Reading a Helical Repeat Surface: Successive Substitutions in a Nanobody

A single leucine gives this site its character. It stands at the start of a helix, next to a loop carrying a phenylalanine and a proline, and it offers a binder two things at once: a greasy side chain to lie against and a backbone that can accept or donate hydrogen bonds. The target is a tetratricopeptide repeat protein from Reichenbachiella, possibly one domain of a longer chain; such repeats are paired helices that often mediate contacts between proteins. The binder is a nanobody, a single antibody domain that reads its target mainly through three loops, CDR1 to CDR3.

Target sequence: MEKGSVTKFDKIEDLSIDSADFPDDLVTENLASILEEQENYEKAISMYDKLILKNPEKKTYFASQIEKLKKLI
Starting binder sequence: QVQLQESGGGLVQAGGSLRLSCAASGSSLTGYNVGWYRQAPGKQRELVAVINDGSTYYADSVKGRFTISRDNAKNTVYLQMDSLRPEDTAVYYCNADDIERPGLNYWGQGTQVTVSS

Here is the predicted structure of the unmutated complex.
Amino acid sequence: MEKGSVTKFDKIEDLSIDSADFPDDLVTENLASILEEQENYEKAISMYDKLILKNPEKKTYFASQIEKLKKLI
Amino acid sequence: QVQLQESGGGLVQAGGSLRLSCAASGSSLTGYNVGWYRQAPGKQRELVAVINDGSTYYADSVKGRFTISRDNAKNTVYLQMDSLRPEDTAVYYCNADDIERPGLNYWGQGTQVTVSS
Repeated sequence: MEKGSVTKFDKIEDLSIDSADFPDDLVTENLASILEEQENYEKAISMYDKLILKNPEKKTYFASQIEKLKKLI
Repeated sequence: QVQLQESGGGLVQAGGSLRLSCAASGSSLTGYNVGWYRQAPGKQRELVAVINDGSTYYADSVKGRFTISRDNAKNTVYLQMDSLRPEDTAVYYCNADDIERPGLNYWGQGTQVTVSS
């Protein structure tokens, strides 16, 4: 094992990734709606961003939800 | 159509444990996100934990204390609640959310959990 380079630098570079929200296979519109009900607008926005990637045919709808939620932050 | 029945709620002392069950009928839970949600008086419903075939998620407030699991043979999802606190007092709801059909989801009627200090 190389001395410390993996643990030290990889941890620093990955901190924002380790704080990532839901596993992608748990992302749904229902869960985004529930996060909005909780007034957890930042997580709801993150969920809608992921929904755009999963279903680009509904991009306009998800983008409008994101714009609505940004006004509430 | 899926019907969900929660059970296992009750009154428990702080530090104690309960196990909630969400039994499904009408359809298999395979292919659904199944989650536990809770609502305390005067508060919004909040996410507690979610499970599907490959992944789990826990709210920060319950990590390390609660465990979600699924038994496909019994078509049932469980929430093991350990180290309970008075702030865990709420009605706990089960939800089955179809991963592939947005807007198609089902709620149970809820089960009361009361944690006394």

Every structure and outcome here was computed, not measured, and remains a plausible but untested prediction. Residues are numbered sequentially along each chain.

The leucine is the target's L26. In the starting model, binder residues N33 (CDR1), N52 and S55 (both CDR2) lay against it, and N33 also hydrogen-bonded to its backbone. N52 bonded to the backbone of the target's D25, and S55 to D25 itself. Y57 (CDR2) covered the target's F22 and P23 and bonded to K43. In CDR3, N95, D97 and N105 gathered around the target's N30, while framework residues Y37, L47 and W107 met the greasy helix positions L31 and I34, and F22. The starting design was the first running best.

1. The first mutant carried E to L at position 100, in CDR3. The original glutamate had no steady contact with the target. The calculation placed the mutant level with the running best, which was kept. L100 made no steady contact either, so exchanging a charge for a greasy side chain probably mattered little because the position lay away from the interface.

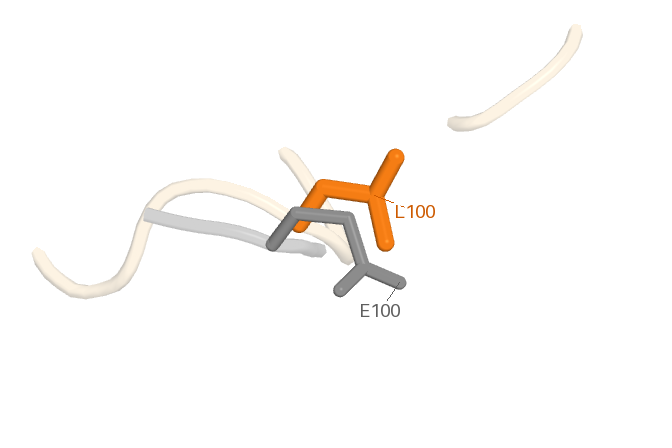
E to L at position 100, with the old side chain in gray and the new one in orange; no target residue, which would be blue, is close enough to be drawn. Throughout, dashed lines are the polar contacts of just the one model drawn; the text follows the consensus of the predictions, so the two can differ.

2. Next came N to Y at position 33, in CDR1. N33 bonded to the backbone of the target's L26 and rested against its side chain. The mutant was inferior by the score, and the running best stood. The model did not settle on a trustworthy placement for Y33, so its contacts cannot be read. The likely trouble was size: tyrosine is much bulkier than asparagine.

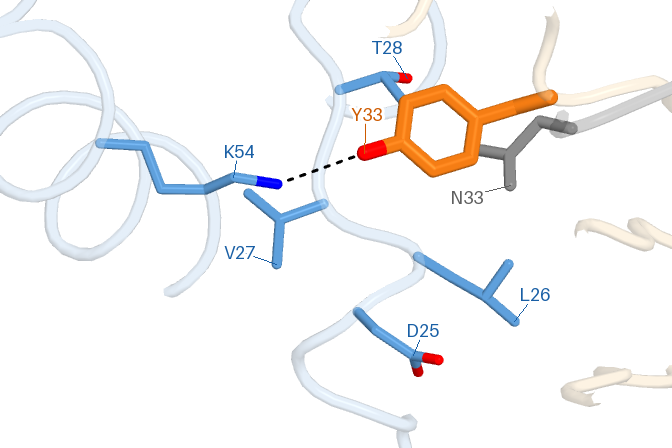
N to Y at position 33, shown with target residues D25, L26, V27, T28 and K54.

3. The third mutant had Y to R at position 57, in CDR2. Y57 lay over the target's F22 and P23 and bonded to K43. This was a large predicted loss, and the substitution was dropped. No reliable pose emerged for R57. Arginine lacks an aromatic ring to set against F22 and P23, which probably contributed.

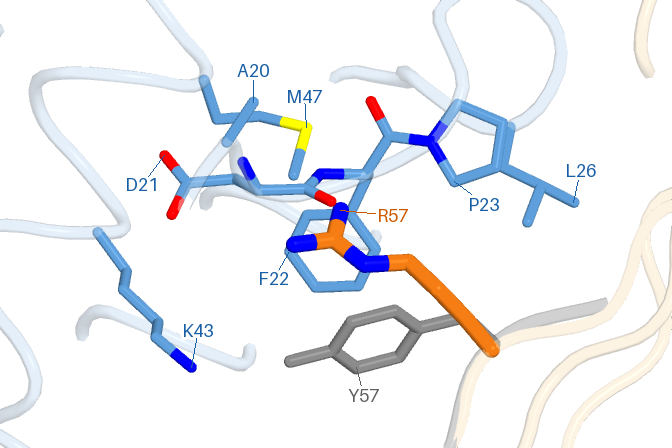
Y to R at position 57, with the mutant laid onto the earlier design's pose, beside target residues A20, D21, F22, P23, L26, K43 and M47.

4. I to L at position 99, in CDR3, followed. I99 only grazed the target's D25 and T28. The mutant outperformed the running best in silico and took its place. Yet L99 grazed the same two residues just as lightly. The two side chains are equal in size and greasiness, and the contacts do not explain the gain.

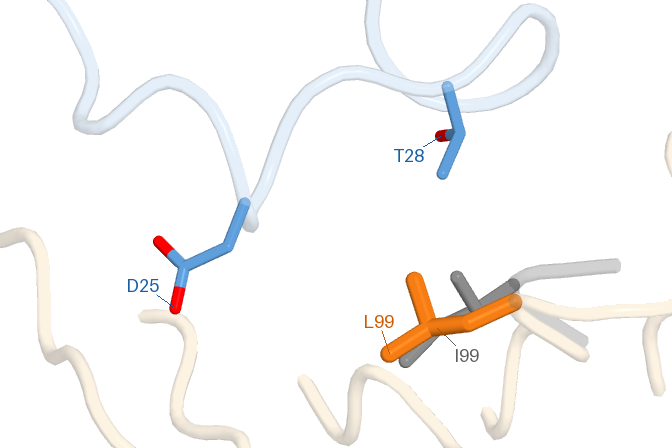
I to L at position 99, near target residues D25 and T28.

5. Position 52, in CDR2, was then changed from N to F. N52 bonded to the backbone of the target's D25 and lay against L26. The calculation strongly disfavored the mutant, and the running best was unchanged. F52 had no dependable placement. Phenylalanine is far larger than asparagine, and crowding is a reasonable inference.

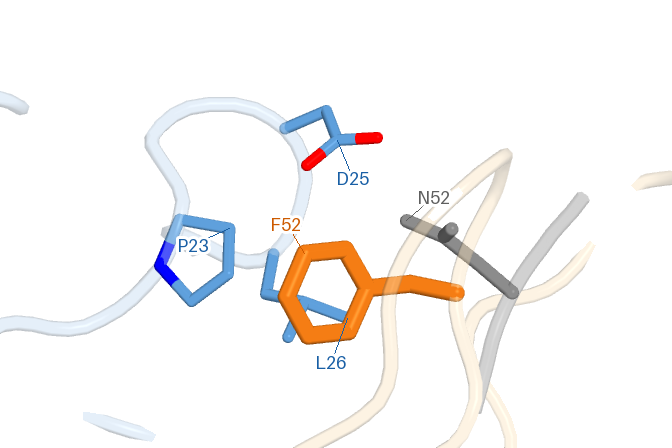
N to F at position 52, with the mutant laid onto the earlier design's pose, beside target residues P23, D25 and L26.

6. The same asparagine was next shortened, N to A at position 52, which removed the side chain that had bonded to the backbone of D25. The mutant scored about even with the running best and was not carried forward. A52 still rested against the target's D25 and L26, while the binder's N33 moved its hydrogen bond from the backbone of L26 to that of D25 and no longer lay against L26. That replacement bond may have offset the lost one; a small residue, at least, appeared tolerable here.

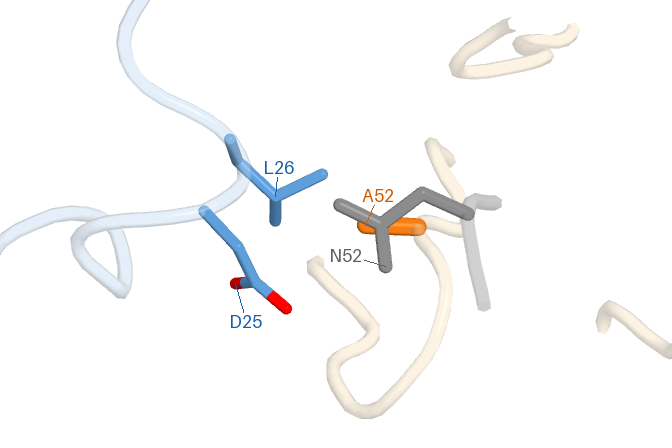
N to A at position 52, with target residues D25 and L26.

7. G to I at position 54, in CDR2, came next. G54, with no side chain to offer, made only glancing contact with the target's D25. The mutant was a better predicted binder and became the running best. I54 now lay firmly against D25. Elsewhere, the binder's Q44 gained a hydrogen bond to the target's E39 and N52 one to D25, while N105 drew away from N30. The simplest inference is that a larger side chain filled space that glycine had left open.

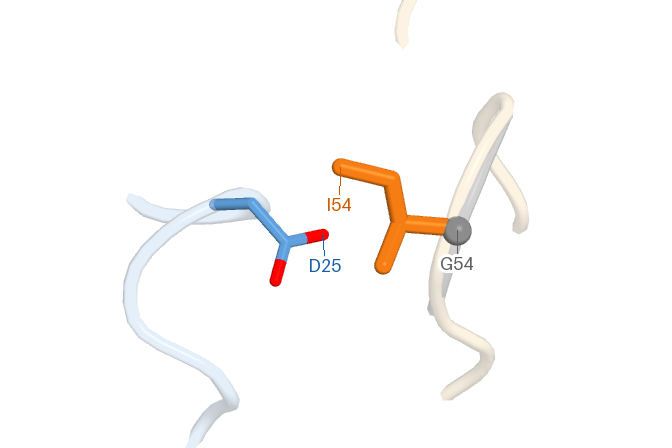
G to I at position 54, with the old binder laid onto the new pose, beside target residue D25.

8. Position 57 was revisited with Y to H. In the running best, Y57 lay against the target's F22. The score barely distinguished the mutant from the running best, which stayed in place. H57 kept the contact with F22. N105 of the binder regained its contact with the target's N30, but Q44 lost its contacts with Q38 and E39. Histidine, like tyrosine, is aromatic, which may be why it was tolerated where arginine was not.

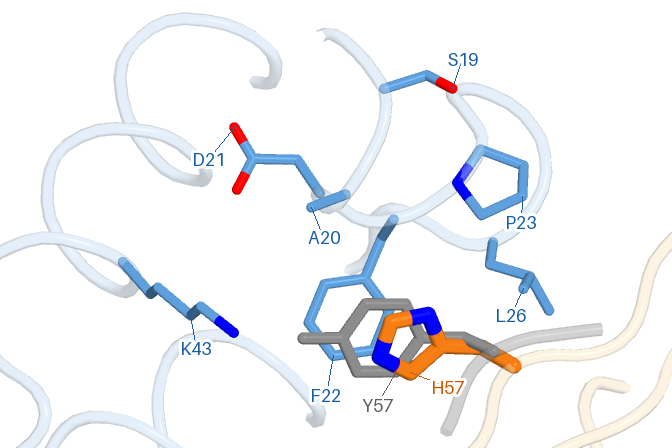
Y to H at position 57, with target residues S19, A20, D21, F22, P23, L26 and K43.

9. This mutant combined N to H at position 33 with S to K at position 55. N33 held the backbone and side chain of the target's L26; S55, in CDR2, touched P23 and L26 and bonded to D25. The pair underperformed heavily in silico and was set aside. Neither new residue was placed with confidence. Both brought more bulk to a closely packed spot, a possible cause, but the loss cannot be assigned to either one.

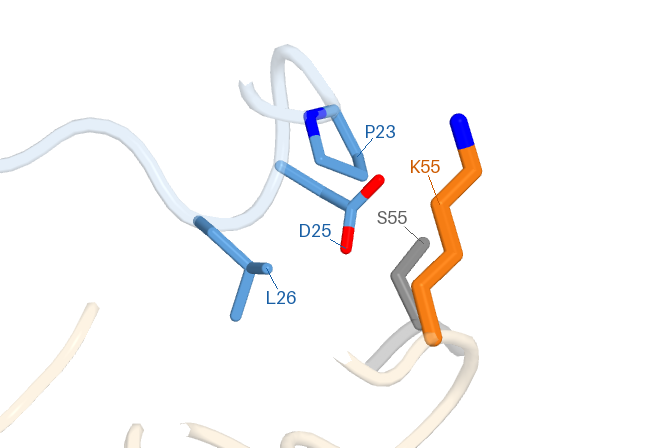
S to K at position 55, with the mutant laid onto the earlier design's pose, beside target residues P23, D25 and L26.

10. G to D at position 31, in CDR1, was joined with I to R at position 54. G31 had no steady target contact, whereas I54 lay against the target's D25. The result was far inferior by the score, and the running best held. Neither D31 nor R54 had a reliable pose. Arginine's positive charge might have been expected to suit acidic D25, but no benefit appeared, and the pairing hides which substitution did the harm.

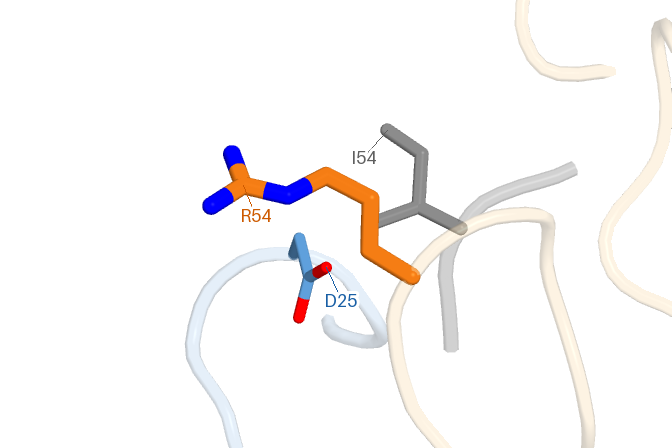
I to R at position 54, with target residue D25.

11. Two polar residues were replaced together: S to G at position 55 and N to L at position 95, in CDR3. S55 touched P23 and L26 of the target and bonded to D25, while N95 bonded to N30. A steep predicted loss followed, and neither substitution was kept. The new residues had no trustworthy placement. Neither glycine nor leucine has a side chain able to hydrogen-bond, so lost polar contacts are a fair suspicion, though the two effects remain entangled.

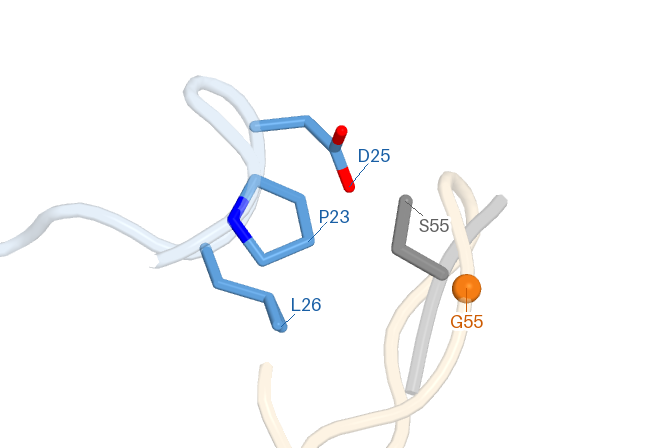
S to G at position 55, with the mutant laid onto the earlier design's pose, beside target residues P23, D25 and L26.

12. I to L at position 54 tested a close relative of the isoleucine that lay against the target's D25. The calculation saw no real difference, and the running best was retained. L54 also lay against D25, and the binder's N105 recovered its contact with N30. Similar size and greasiness probably made the two interchangeable.

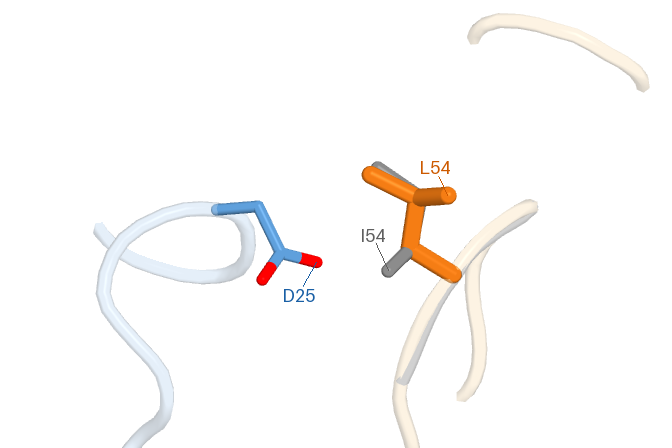
I to L at position 54, with the old binder laid onto the new pose, beside target residue D25.

13. T to M at position 56, in CDR2, was paired with D to A at position 97, in CDR3. T56 grazed the target's P23 and L26; D97 bonded to T28 and lay against T28 and N30. The mutant was favored by the calculation and became the running best. M56 grazed the same residues as before, and A97 made only light contact with N30 and I34. The backbones of the binder's D98 and R101 gained hydrogen bonds to N30, and Y37 exchanged L31 for Q38, while Q44 left Q38 and R45 lost a salt bridge with E37. The new backbone bonds may have compensated for the lost aspartate, but the gain belongs to the pair.

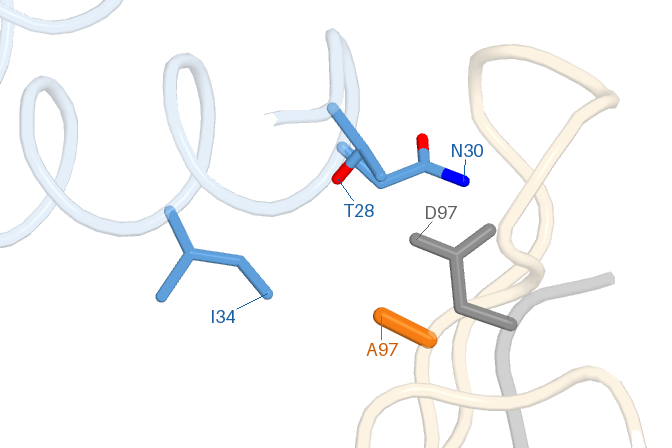
D to A at position 97, with target residues T28, N30 and I34.

14. I to L at position 51, in CDR2, changed a residue that just brushed the target's L26. The mutant was superior by the score and replaced the running best. L51 touched L26 no more than I51 had, but its neighbor V50 now lay against L26, and Y57 regained P23. As the two side chains differ only in shape, the benefit may have come through these neighbors.

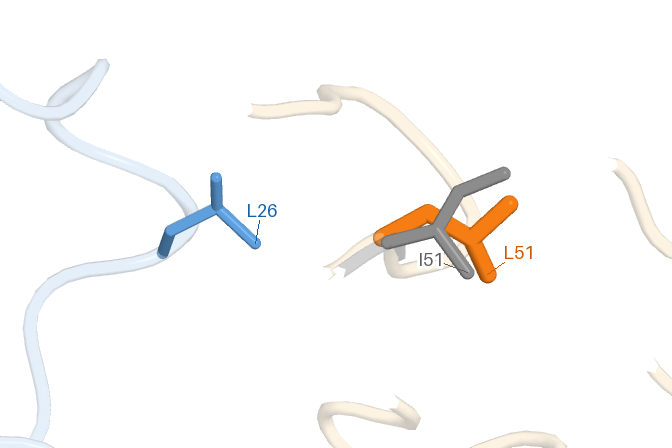
I to L at position 51, with target residue L26.

15. L to F at position 104 and N to D at position 105, both in CDR3, were made together. The backbone of L104 bonded to the target's N30, and N105 lightly touched N30 and I34. The mutant was a much poorer predicted binder, and the running best remained. Neither residue was confidently placed. One substitution added bulk and the other a negative charge; which did the damage is unknown.

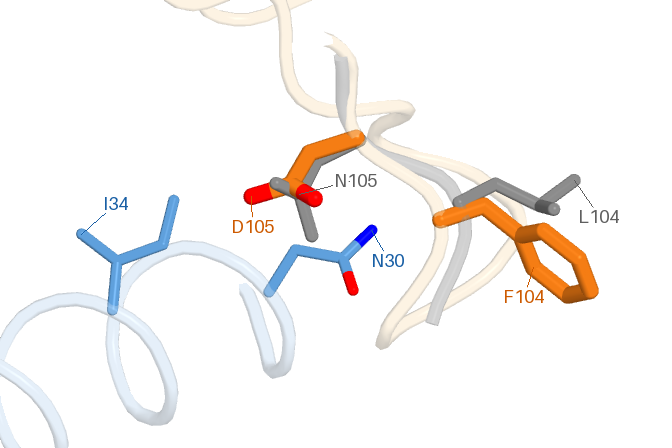
L to F at position 104 and N to D at position 105, with the mutant laid onto the earlier design's pose, beside target residues N30 and I34.

16. The last mutant put L back to I at position 51 and changed I to R at position 54. L51 grazed the target's L26, and I54 lay against D25. The drop in predicted standing was large, and the running best was kept. The whole pose shifted, neither new residue held a steady contact, and V50 came away from L26. Isoleucine at 51 had earlier cost much less than this, so the charged arginine probably did much of the harm.

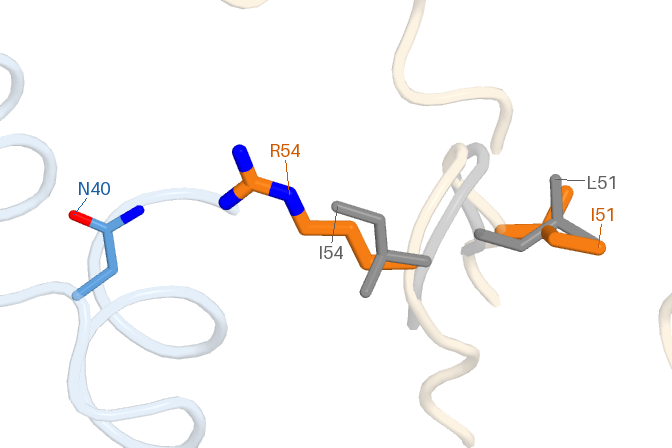
L to I at position 51 and I to R at position 54, with the old binder laid onto the new pose, beside target residue N40.

The best design overall was therefore the mutant from paragraph 14, which carried I99L, G54I, T56M, D97A and I51L. It was far superior to the starting design by the score, with a confidently modelled interface.

Final binder sequence: QVQLQESGGGLVQAGGSLRLSCAASGSSLTGYNVGWYRQAPGKQRELVAVLNDISMYYADSVKGRFTISRDNAKNTVYLQMDSLRPEDTAVYYCNAADLERPGLNYWGQGTQVTVSS

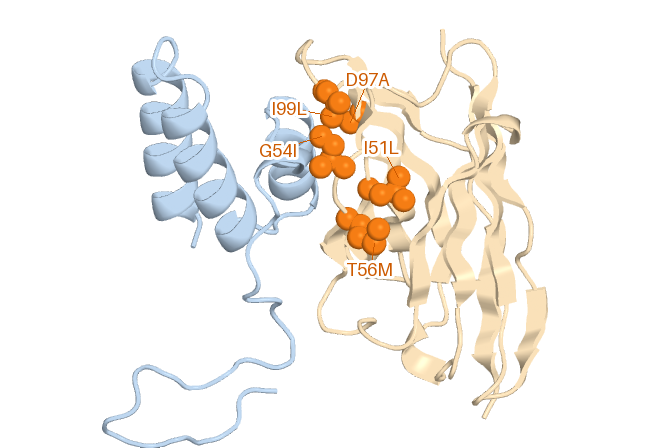
The whole final complex, with the target in pale blue, the binder in pale orange, and the side chains that differ from the start shown as orange spheres.

What this target wants, as far as the predictions go, is a close-fitting CDR2 around L26 and its neighbors. At position 54 they favor a medium-sized greasy side chain against D25: isoleucine and leucine were equivalent, and both mutants with arginine there fared badly, though each carried a second substitution. Position 52 accepted asparagine or alanine but not phenylalanine. Position 57 favored an aromatic ring over F22, as tyrosine or histidine, and not arginine. Leucine was preferred to isoleucine at 51, and also at 99, where the reason is unclear.

Asparagine is the favored choice at position 33, where it can reach the backbone of L26; tyrosine was worse, and histidine failed only in company. Serine at 55 looks worth keeping for its contacts with D25, P23 and L26, although lysine and glycine were each tried only alongside another change.

Around N30, the final model relied on the CDR3 backbone, at D98, R101, G103 and L104, more than on side chains. Alanine at 97 was acceptable together with methionine at 56, whereas changing 104 and 105 together was not. The predictions thus favor preserving the shape of that loop, and avoiding added bulk or charge where the binder already sits close. Framework residues Y37, L47 and W107 also met the target's greasy helix face, but they were never varied, so their importance remains an assumption.